Scientist: How does an antibody grip a largely helical surface where acidic side chains sit among greasy ones? Covering the greasy parts risks stripping water from charges that then need partners.

The target is the ACT domain-containing protein PheB from Bacillota: MKEPTFFLVDKKVLPKVYSKVVEAKQYIMNAEAASTSEAARMAGISRSVFYKYKDSVYPYQPEATNRILTVQAVLYDRPGVLMSLVSEFYGAGANILTINQNIPVSGKAMVSISARINNMMGTIDELLALLRNVDGVCSIDNITDQ

The starting antibody Fv is: VH: EVQLQQSGAELVKPGASVKLSCTASGFSVTEGYMHWVKQRPEQGLEWIGRILPQLGLTKYDPKFQGKATITADTSSNTAYLQLSSLTSEDTAVYYCARGPYLYYWGQGTTLTVSS VL: DIVLTQSQKFMSTSVGDRVSVTCKASQNVKKALAWYQQKPGQSPKALIYSASSRASGVPDRFTGSGSGTDFTLTISNVQSEDLAEYFCQQVSDKSETFGGGTKLEIK

The two are predicted to dock like this:
């Protein structure tokens, strides 16, 4: 067994500062603070304390975690292809959060799509197979582990 | 738990219209495809069409264009199939089903068109 | 539009046998094909998604294979409860269609 990088620890035995770091992260995530400096101030900690712990302390929320699928697609540059792709996401119960489409090069465009899949029907592989079968799709890659 | 509960059997006269219902529990009808499928006695399954309420999209098999109308009501969590100008050819069992693949099926509704 | 052909309308077999139900698509559907079982007097029930993924609760003796245009549902060690009609379905962005069905009879 490899040595663990993280422990799961009850917050009641941890220094209070760790809860404040998590609180500051929440202000940023919820767009309640416009900067890390503001988020840290709102949580009652310094910028230096926030940065010291930000990559070492996380909230543990099993079963409340958003599951995000990120897909990179190469589409032929023709009317209706992107809409057909979008329809398959929603048809399976995946809720699209972002779409980023590059300018077409040589009749093809790269598109990046992120979707929430918490309530999606079926598996990711089943959705990918449907996406690959959309007319006008050249390729589909799962790139979620970014 | 996902369930699809369909309305009861219908006996209708030729020329009339009918509206069949399919009520979902365990999920929202607005979150994915809902389909309708026809099966006549001793015959196969025929796809009628589907609705994607989130995007306001419907799609029908050409054989049912003009015959069938698929709608959904988010407040009652129910999908509907309306069939118009009924003939004896419309006598069948009608199923609702959910998903891009048909992961979940209703119990079916028997429609009889008879004088 | 895409036509699915199940060339054998009826098949007869015995308990313990291996049978294969075929489905041929008129166009390449890659792996976007499903199989359904309908026992007498019941609603259809999903067996296989994405050509080869077994639905929850489906016994291992049901296997799906193929891609593109040629697909097969194989039932090994056939049981008496496998008396049913079997349908393939293609799922594309343009249309969804069923094969004509194959009735499996158990002697």
């Amino acid at each position: 067994m490899k040595e663990p990088t993280f422990f799961l620890v009850d917050k009641k035995v941890l220094p209070k500062v760790y809860s404040k770091v998590v609180e500051a992260k929440q202000y940023i995530m919820n767009a309640e603070a416009a900067s890390t400096s503001e988020a840290a101030r709102m949580a009652g900690i310094s910028r230096s304390v926030f940065y010291k712990y930000k990559d070492s302390v996380y909230p543990y929320q099993p079963e409340a975690t958003n599951r995000i699928l990120t897909v990179q697609a190469v589409l032929y540059d023709r009317p209706g292809v992107l809409m057909s792709l979008v329809s398959e996401f929603y048809g399976a119960g995946a809720n699209i959060l972002t779409i980023n489409q590059n300018i077409p090069v040589s009749g093809k465009a790269m598109v990046s799509i992120s979707a929430r899949i918490n309530n999606m029907m079926g598996t990711i592989d089943e959705l990918l197979a449907l996406l690959r079968n959309v007319d006008g799709v050249c390729s589909i890659d799962n790139i979620t582990d970014q | 738990e996902v369930q699809l509960q369909q309305s009861g059997a219908e006996l209708v006269k030729p020329g009339a219209s009918v509206k069949l219902s399919c009520t979902a529990s365990g999920f929202s009808v607005t979150e994915g495809y809902m389909h309708w499928v026809k099966q006549r006695p001793e015959q196969g399954l025929e796809w009628i069409g589907r609705i994607l309420p989130q995007l306001g999209l419907t799609k029908y098999d050409p054989k049912f264009q003009g015959k069938a109308t698929i709608t959904a009501d988010t407040s009652s969590n129910t999908a509907y199939l309306q069939l118009s100008s009924l003939t004896s050819e419309d006598t069948a069992v009608y199923y609702c089903a959910r998903g891009p693949y048909l992961y979940y099926w209703g119990q079916g509704t028997t429609l009889t068109v008879s004088s | 539009d895409i036509v699915l052909t199940q060339s054998q309308k009826f098949m007869s077999t015995s308990v313990g046998d291996r049978v294969s139900v075929t489905c041929k698509a008129s166009q390449n559907v890659k792996k976007a094909l499903a199989w359904y079982q309908q026992k007498p007097g019941q609603s259809p029930k999903a067996l296989i998604y994405s050509a080869s993924s077994r639905a929850s609760g489906v016994p291992d003796r049901f296997t799906g294979s193929g891609s593109g245009t040629d697909f097969t549902l194989t039932i090994s060690n056939v049981q008496s409860e496998d008396l049913a009609e079997y349908f393939c379905q293609q799922v594309s962005d343009k249309s969804e269609t069923f094969g004509g069905g194959t009735k499996l009879e158990i002697k």

Colleague: Numbering runs sequentially along each chain. The complexes are modelled, so every structure and binding outcome here is a prediction rather than a measurement.

Scientist: Is it correct to say that heavy-chain G32R outperforms the starting design?

Colleague: No, it is predicted to underperform badly. This CDR-H1 glycine lies close to target Y90, G91, G93 and M121. Arginine reaches M121 and the N119 backbone, but heavy-chain Y33 loses its backbone hydrogen bond to target G91. The bulk probably disturbs a close fit.

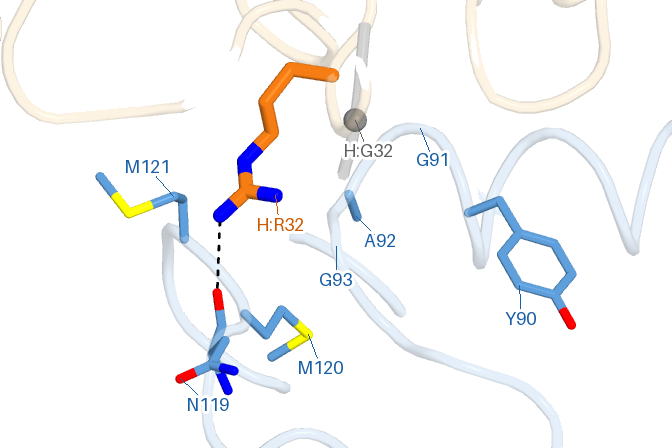
Heavy-chain G32R near target G91, N119 and M121, with the old side chain gray, the new one orange and target residues blue. Only one of the repeated predictions is pictured each time, with dashes for its possible hydrogen bonds; a bond that most other predictions lack is treated as absent in the text.

Scientist: Does light-chain D93S leave binding intact?

Colleague: Yes, and predicted binding improves, making this the current lead. In CDR-L3, serine gives up aspartate's contact with target S84 but still touches V134 and hydrogen-bonds to the D135 backbone. Heavy-chain Y33 gains a bond to target S87. Removing a negative charge beside D135 plausibly helps.

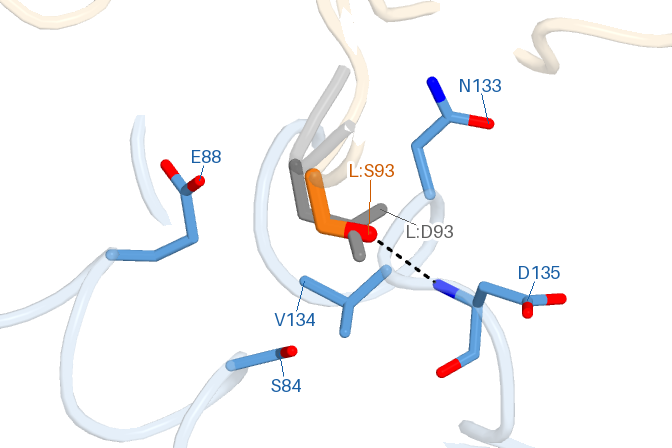
Light-chain D93S with target S84, V134 and D135.

Scientist: Does heavy-chain Y33E bind less well than the current lead?

Colleague: Yes, far less well in the prediction. The tyrosine hydrogen-bonds to target S87 and E88. Glutamate keeps the contacts with G91, but loses those bonds and puts its charge beside E88, where repulsion is likely.

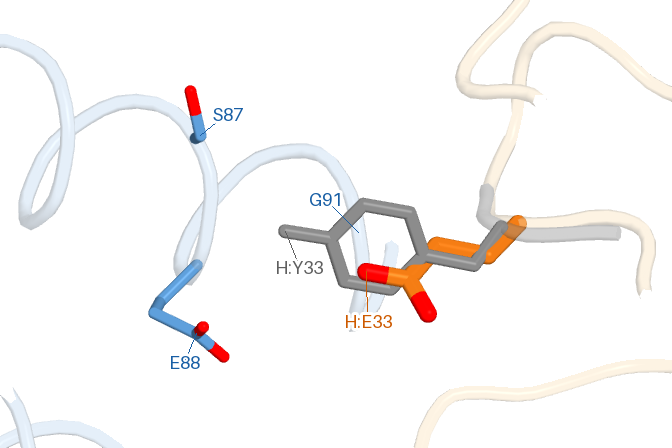
Heavy-chain Y33E with target S87, E88 and G91.

Scientist: Heavy-chain Y103N: good idea or bad?

Colleague: Bad; predicted binding drops. This CDR-H3 tyrosine rests against target M121 and G122 while hydrogen-bonding to E126. Asparagine preserves the bond but loses the packing, which suggests the bond alone is insufficient.

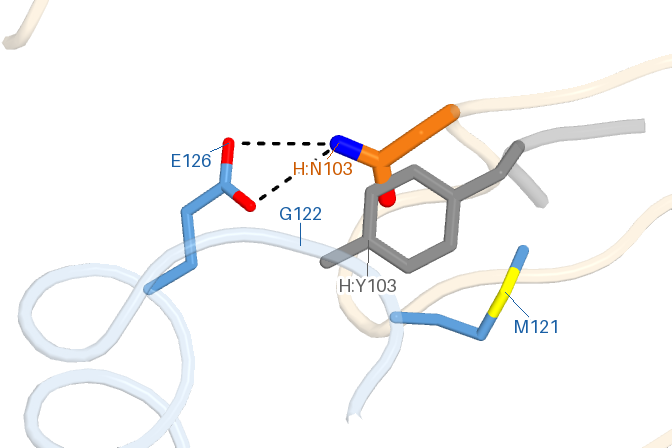
Heavy-chain Y103N with target M121, G122 and E126.

Scientist: Would heavy-chain Y103F outperform the current lead?

Colleague: No, it is expected to fall far behind. Phenylalanine touches target E126 but has no hydroxyl to bond with it, and it also leaves M121 and G122. Tyrosine seems to need both parts, the ring to cover the surface and the hydroxyl to anchor it.

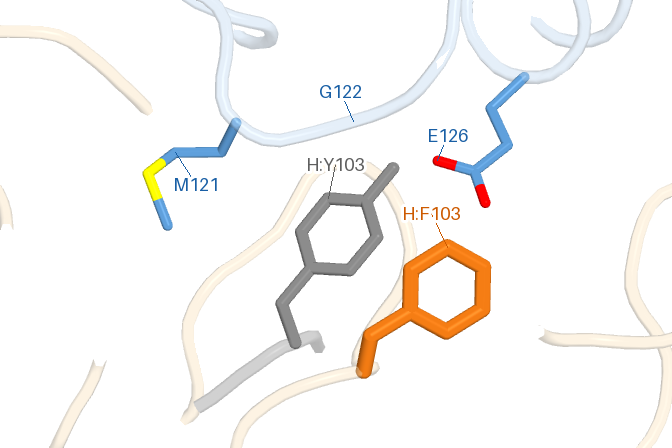
Heavy-chain Y103F with target M121, G122 and E126.

Scientist: Does binding survive light-chain S50K?

Colleague: No, it is predicted to suffer severely. The CDR-L2 serine sits against target E126, so lysine might seem a natural partner. But the mutant cannot be placed reliably on the target, leaving no contacts to interpret. Crowding is only a guess.

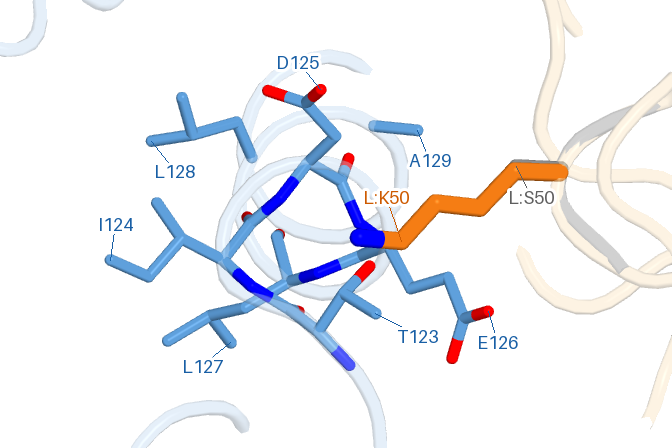
Light-chain S50K laid onto the earlier design's pose, near target D125, E126 and A129.

Scientist: Is heavy-chain R50Y a weaker binder than the current lead?

Colleague: Yes, it is modelled as weaker. The CDR-H2 arginine only grazes target S87 and E88, and tyrosine makes no lasting contact. Heavy-chain Y33 also loses hydrogen bonds to both residues. Arginine may offset E88's charge and support that network.

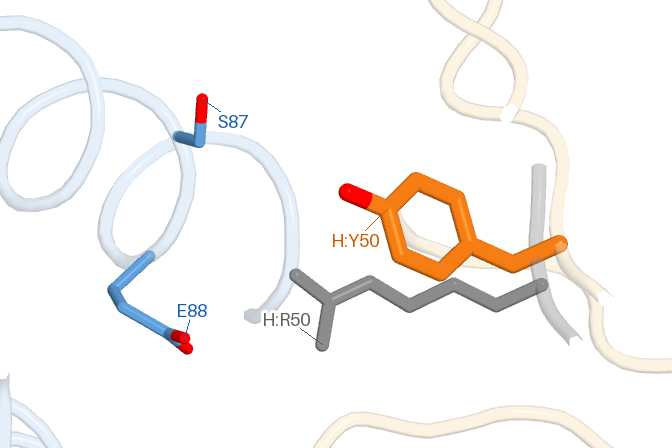
Heavy-chain R50Y with target S87 and E88.

Scientist: What about heavy-chain Q54I/L57I with light-chain S93D, good or bad?

Colleague: Bad; computed affinity falls. In CDR-H2, I54 still touches target Y90 but cannot make glutamine's hydrogen bond to N95, while position 57 stays peripheral. Light-chain D93 keeps serine's contacts but restores the charge disfavored earlier. These mutations arrive together, so their shares of the loss are unclear.

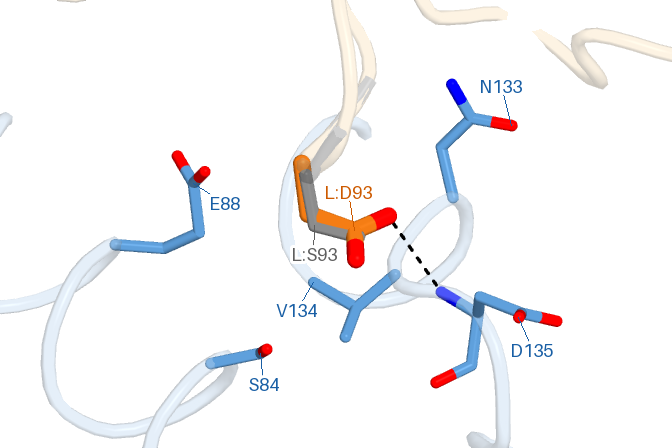
Light-chain S93D with target S84, V134 and D135.

Scientist: Is it fair to say that heavy-chain Q54Y with light-chain V29L/S53H beats the current lead?

Colleague: No, it is predicted to do worse. Heavy-chain Y54 keeps the contact with target Y90, but again the N95 bond goes. On the light chain, L29 gains a backbone bond to target N133 as V91 loses one, H53 merely skims the region around E126, and K94 loses its salt bridge to D135. No single mutation can be blamed.

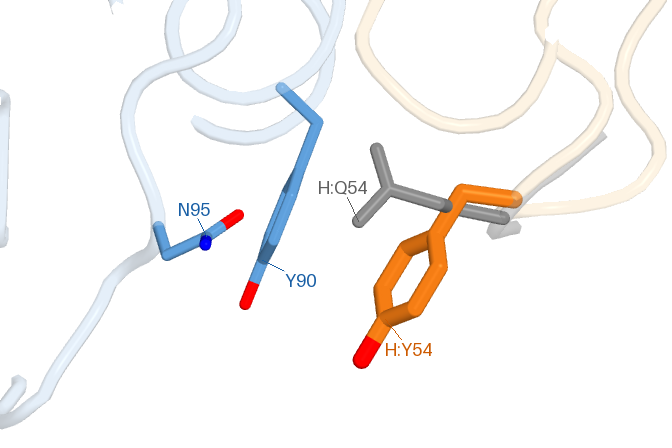
Heavy-chain Q54Y with target Y90 and N95.

Scientist: Does light-chain Y49N preserve binding?

Colleague: Yes, and it strengthens predicted binding, so it joins D93S in the current lead. This framework tyrosine simply leans on target E126. Asparagine keeps that contact and adds a hydrogen bond, and light-chain S53 now bonds to E126 too. Compact donors appear to suit the carboxylate better than a ring does here.

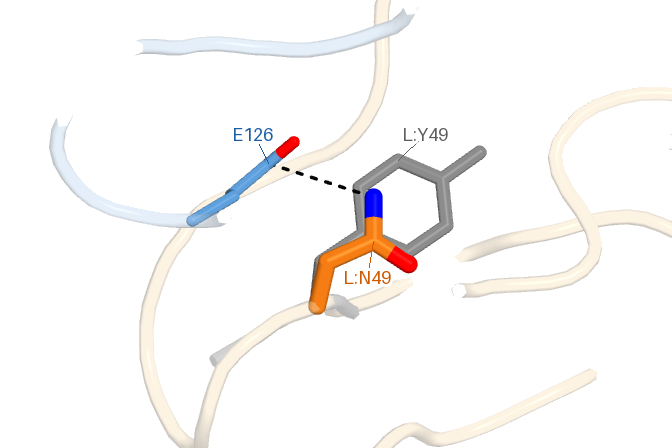
Light-chain Y49N with target E126.

Scientist: Does light-chain K94S bind less well?

Colleague: No, about as well in the prediction, and the current lead keeps its lysine. That CDR-L3 residue forms a salt bridge with target D135, whereas serine has no persistent contact. The bridge may add little, as is common when water competes for both charges.

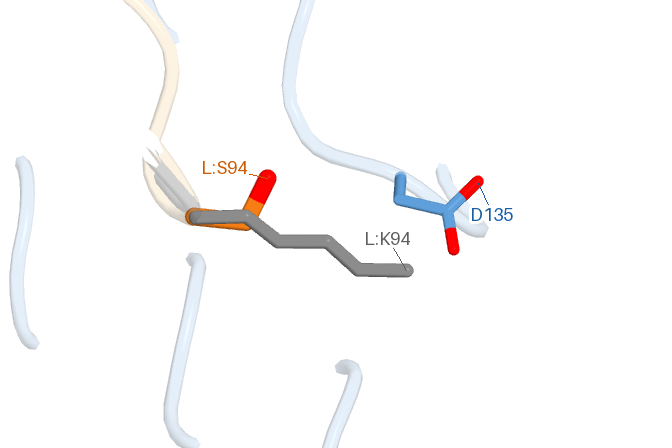
Light-chain K94S with target D135.

Scientist: Is heavy-chain L52I with light-chain N28W/S92T a good idea?

Colleague: No, predicted binding drops sharply. In CDR-H2, I52 adds target S87 to leucine's contacts with Y90 and G91, but heavy-chain Y33 loses its bond to the S87 backbone. On the light chain, W28 loses asparagine's faint contact with target N133, T92 stays marginal, and V91 loses its backbone bond to N133. This mutant cannot separate the causes.

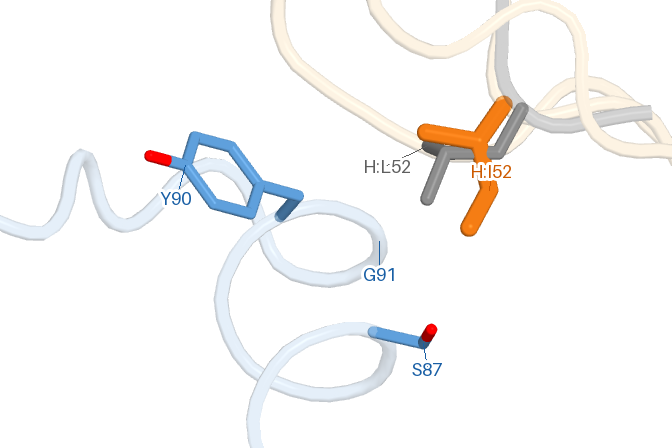
Heavy-chain L52I, from the combined mutant, with target S87, Y90 and G91.

Scientist: Does heavy-chain L52I alone outperform the current lead?

Colleague: No, it is predicted to underperform, though less severely. Isoleucine again touches target S87, and heavy-chain Y33 again loses the S87 backbone bond, despite gaining one to E88. Branching nearer the backbone may nudge the tyrosine aside. The light-chain pair presumably caused the additional loss in the combination.

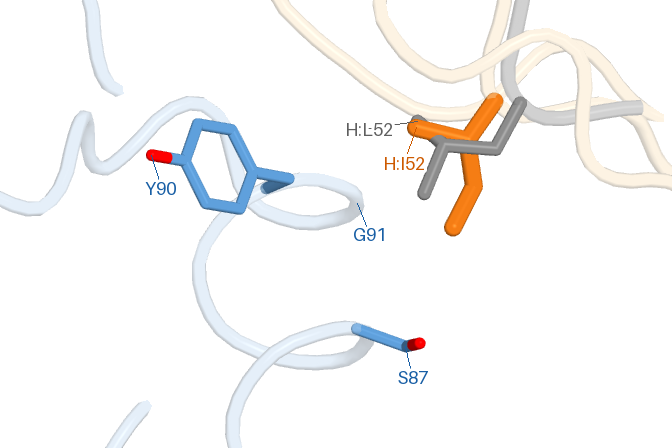
Heavy-chain L52I alone with target S87, Y90 and G91.

Scientist: Does heavy-chain G99D leave binding unharmed?

Colleague: No, it is expected to impair binding greatly. This CDR-H3 glycine just brushes target M121, and aspartate finds no charged partner near G91 and M121. Heavy-chain R50 gains a salt bridge to target E88, but heavy-chain L52 leaves G91 and Q54 loses its N95 bond. An unpaired charge or an altered loop shape could be responsible.

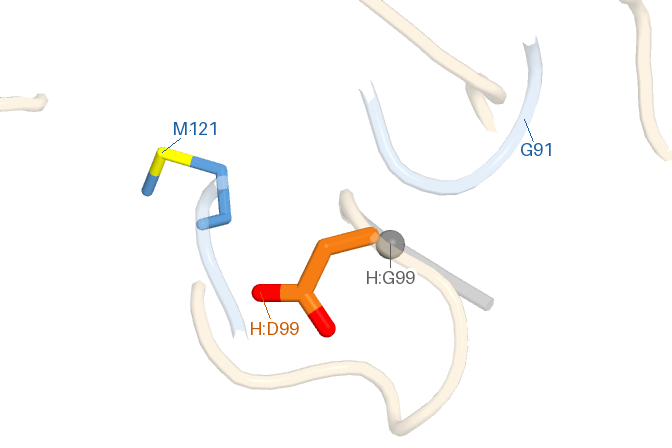
Heavy-chain G99D with target G91 and M121.

Scientist: Does light-chain V29I/V91I/E96S bind less well than the current lead?

Colleague: No, it is predicted to bind better, and all three mutations are kept. I29 remains at the fringe of target N133, I91 retains valine's packing on L130 and backbone bond to N133, and position 96 has no stable contact either way. The gains appear on the heavy chain, where Y33 bonds to target E88 and Y101 to the E126 backbone. Fuller packing or the removed negative charge might help, but neither is isolated.

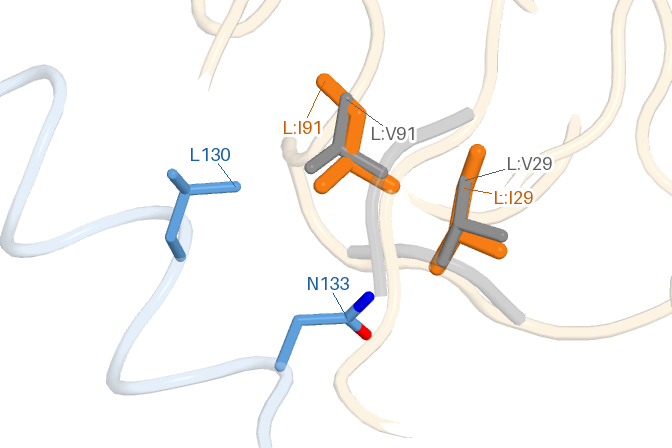
Light-chain V91I and V29I with target L130 and N133.

Scientist: Which design is best overall?

Colleague: That last one, carrying light-chain V29I/Y49N/V91I/D93S/E96S and the original heavy chain. Its interface is confidently modelled, and it is predicted to bind far better than the start.

Its sequence is: VH: EVQLQQSGAELVKPGASVKLSCTASGFSVTEGYMHWVKQRPEQGLEWIGRILPQLGLTKYDPKFQGKATITADTSSNTAYLQLSSLTSEDTAVYYCARGPYLYYWGQGTTLTVSS VL: DIVLTQSQKFMSTSVGDRVSVTCKASQNIKKALAWYQQKPGQSPKALINSASSRASGVPDRFTGSGSGTDFTLTISNVQSEDLAEYFCQQISSKSSTFGGGTKLEIK

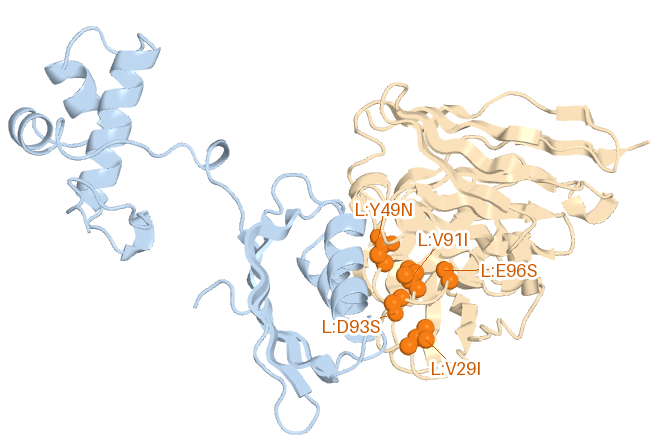
The final complex, with the target pale blue, the binder pale orange and side chains that differ from the start as orange spheres.

Scientist: So what does this target want from a binder?

Colleague: The predictions favor hydrogen-bond donors around its acids. Target E126 takes heavy-chain Y103, whose ring also covers M121 and G122, along with the compact light-chain N49 and S53. Target S87 and E88 take heavy-chain Y33, backed by the positive charge of R50. Beside target D135, neutral serine is preferred to aspartate at light-chain 93, while the salt bridge from light-chain K94 looks dispensable.

Nonpolar contacts fill the rest. Heavy-chain L52 and L55 cover target Y90, with Q54 also bonding to N95, and heavy-chain P100 and Y101 join light-chain I91 on target L130.

The predictions argue against acids next to target E88 or D135, replacing heavy-chain Y33 or Y103, isoleucine at heavy-chain 52, and larger charged side chains in place of heavy-chain G32, heavy-chain G99 or light-chain S50.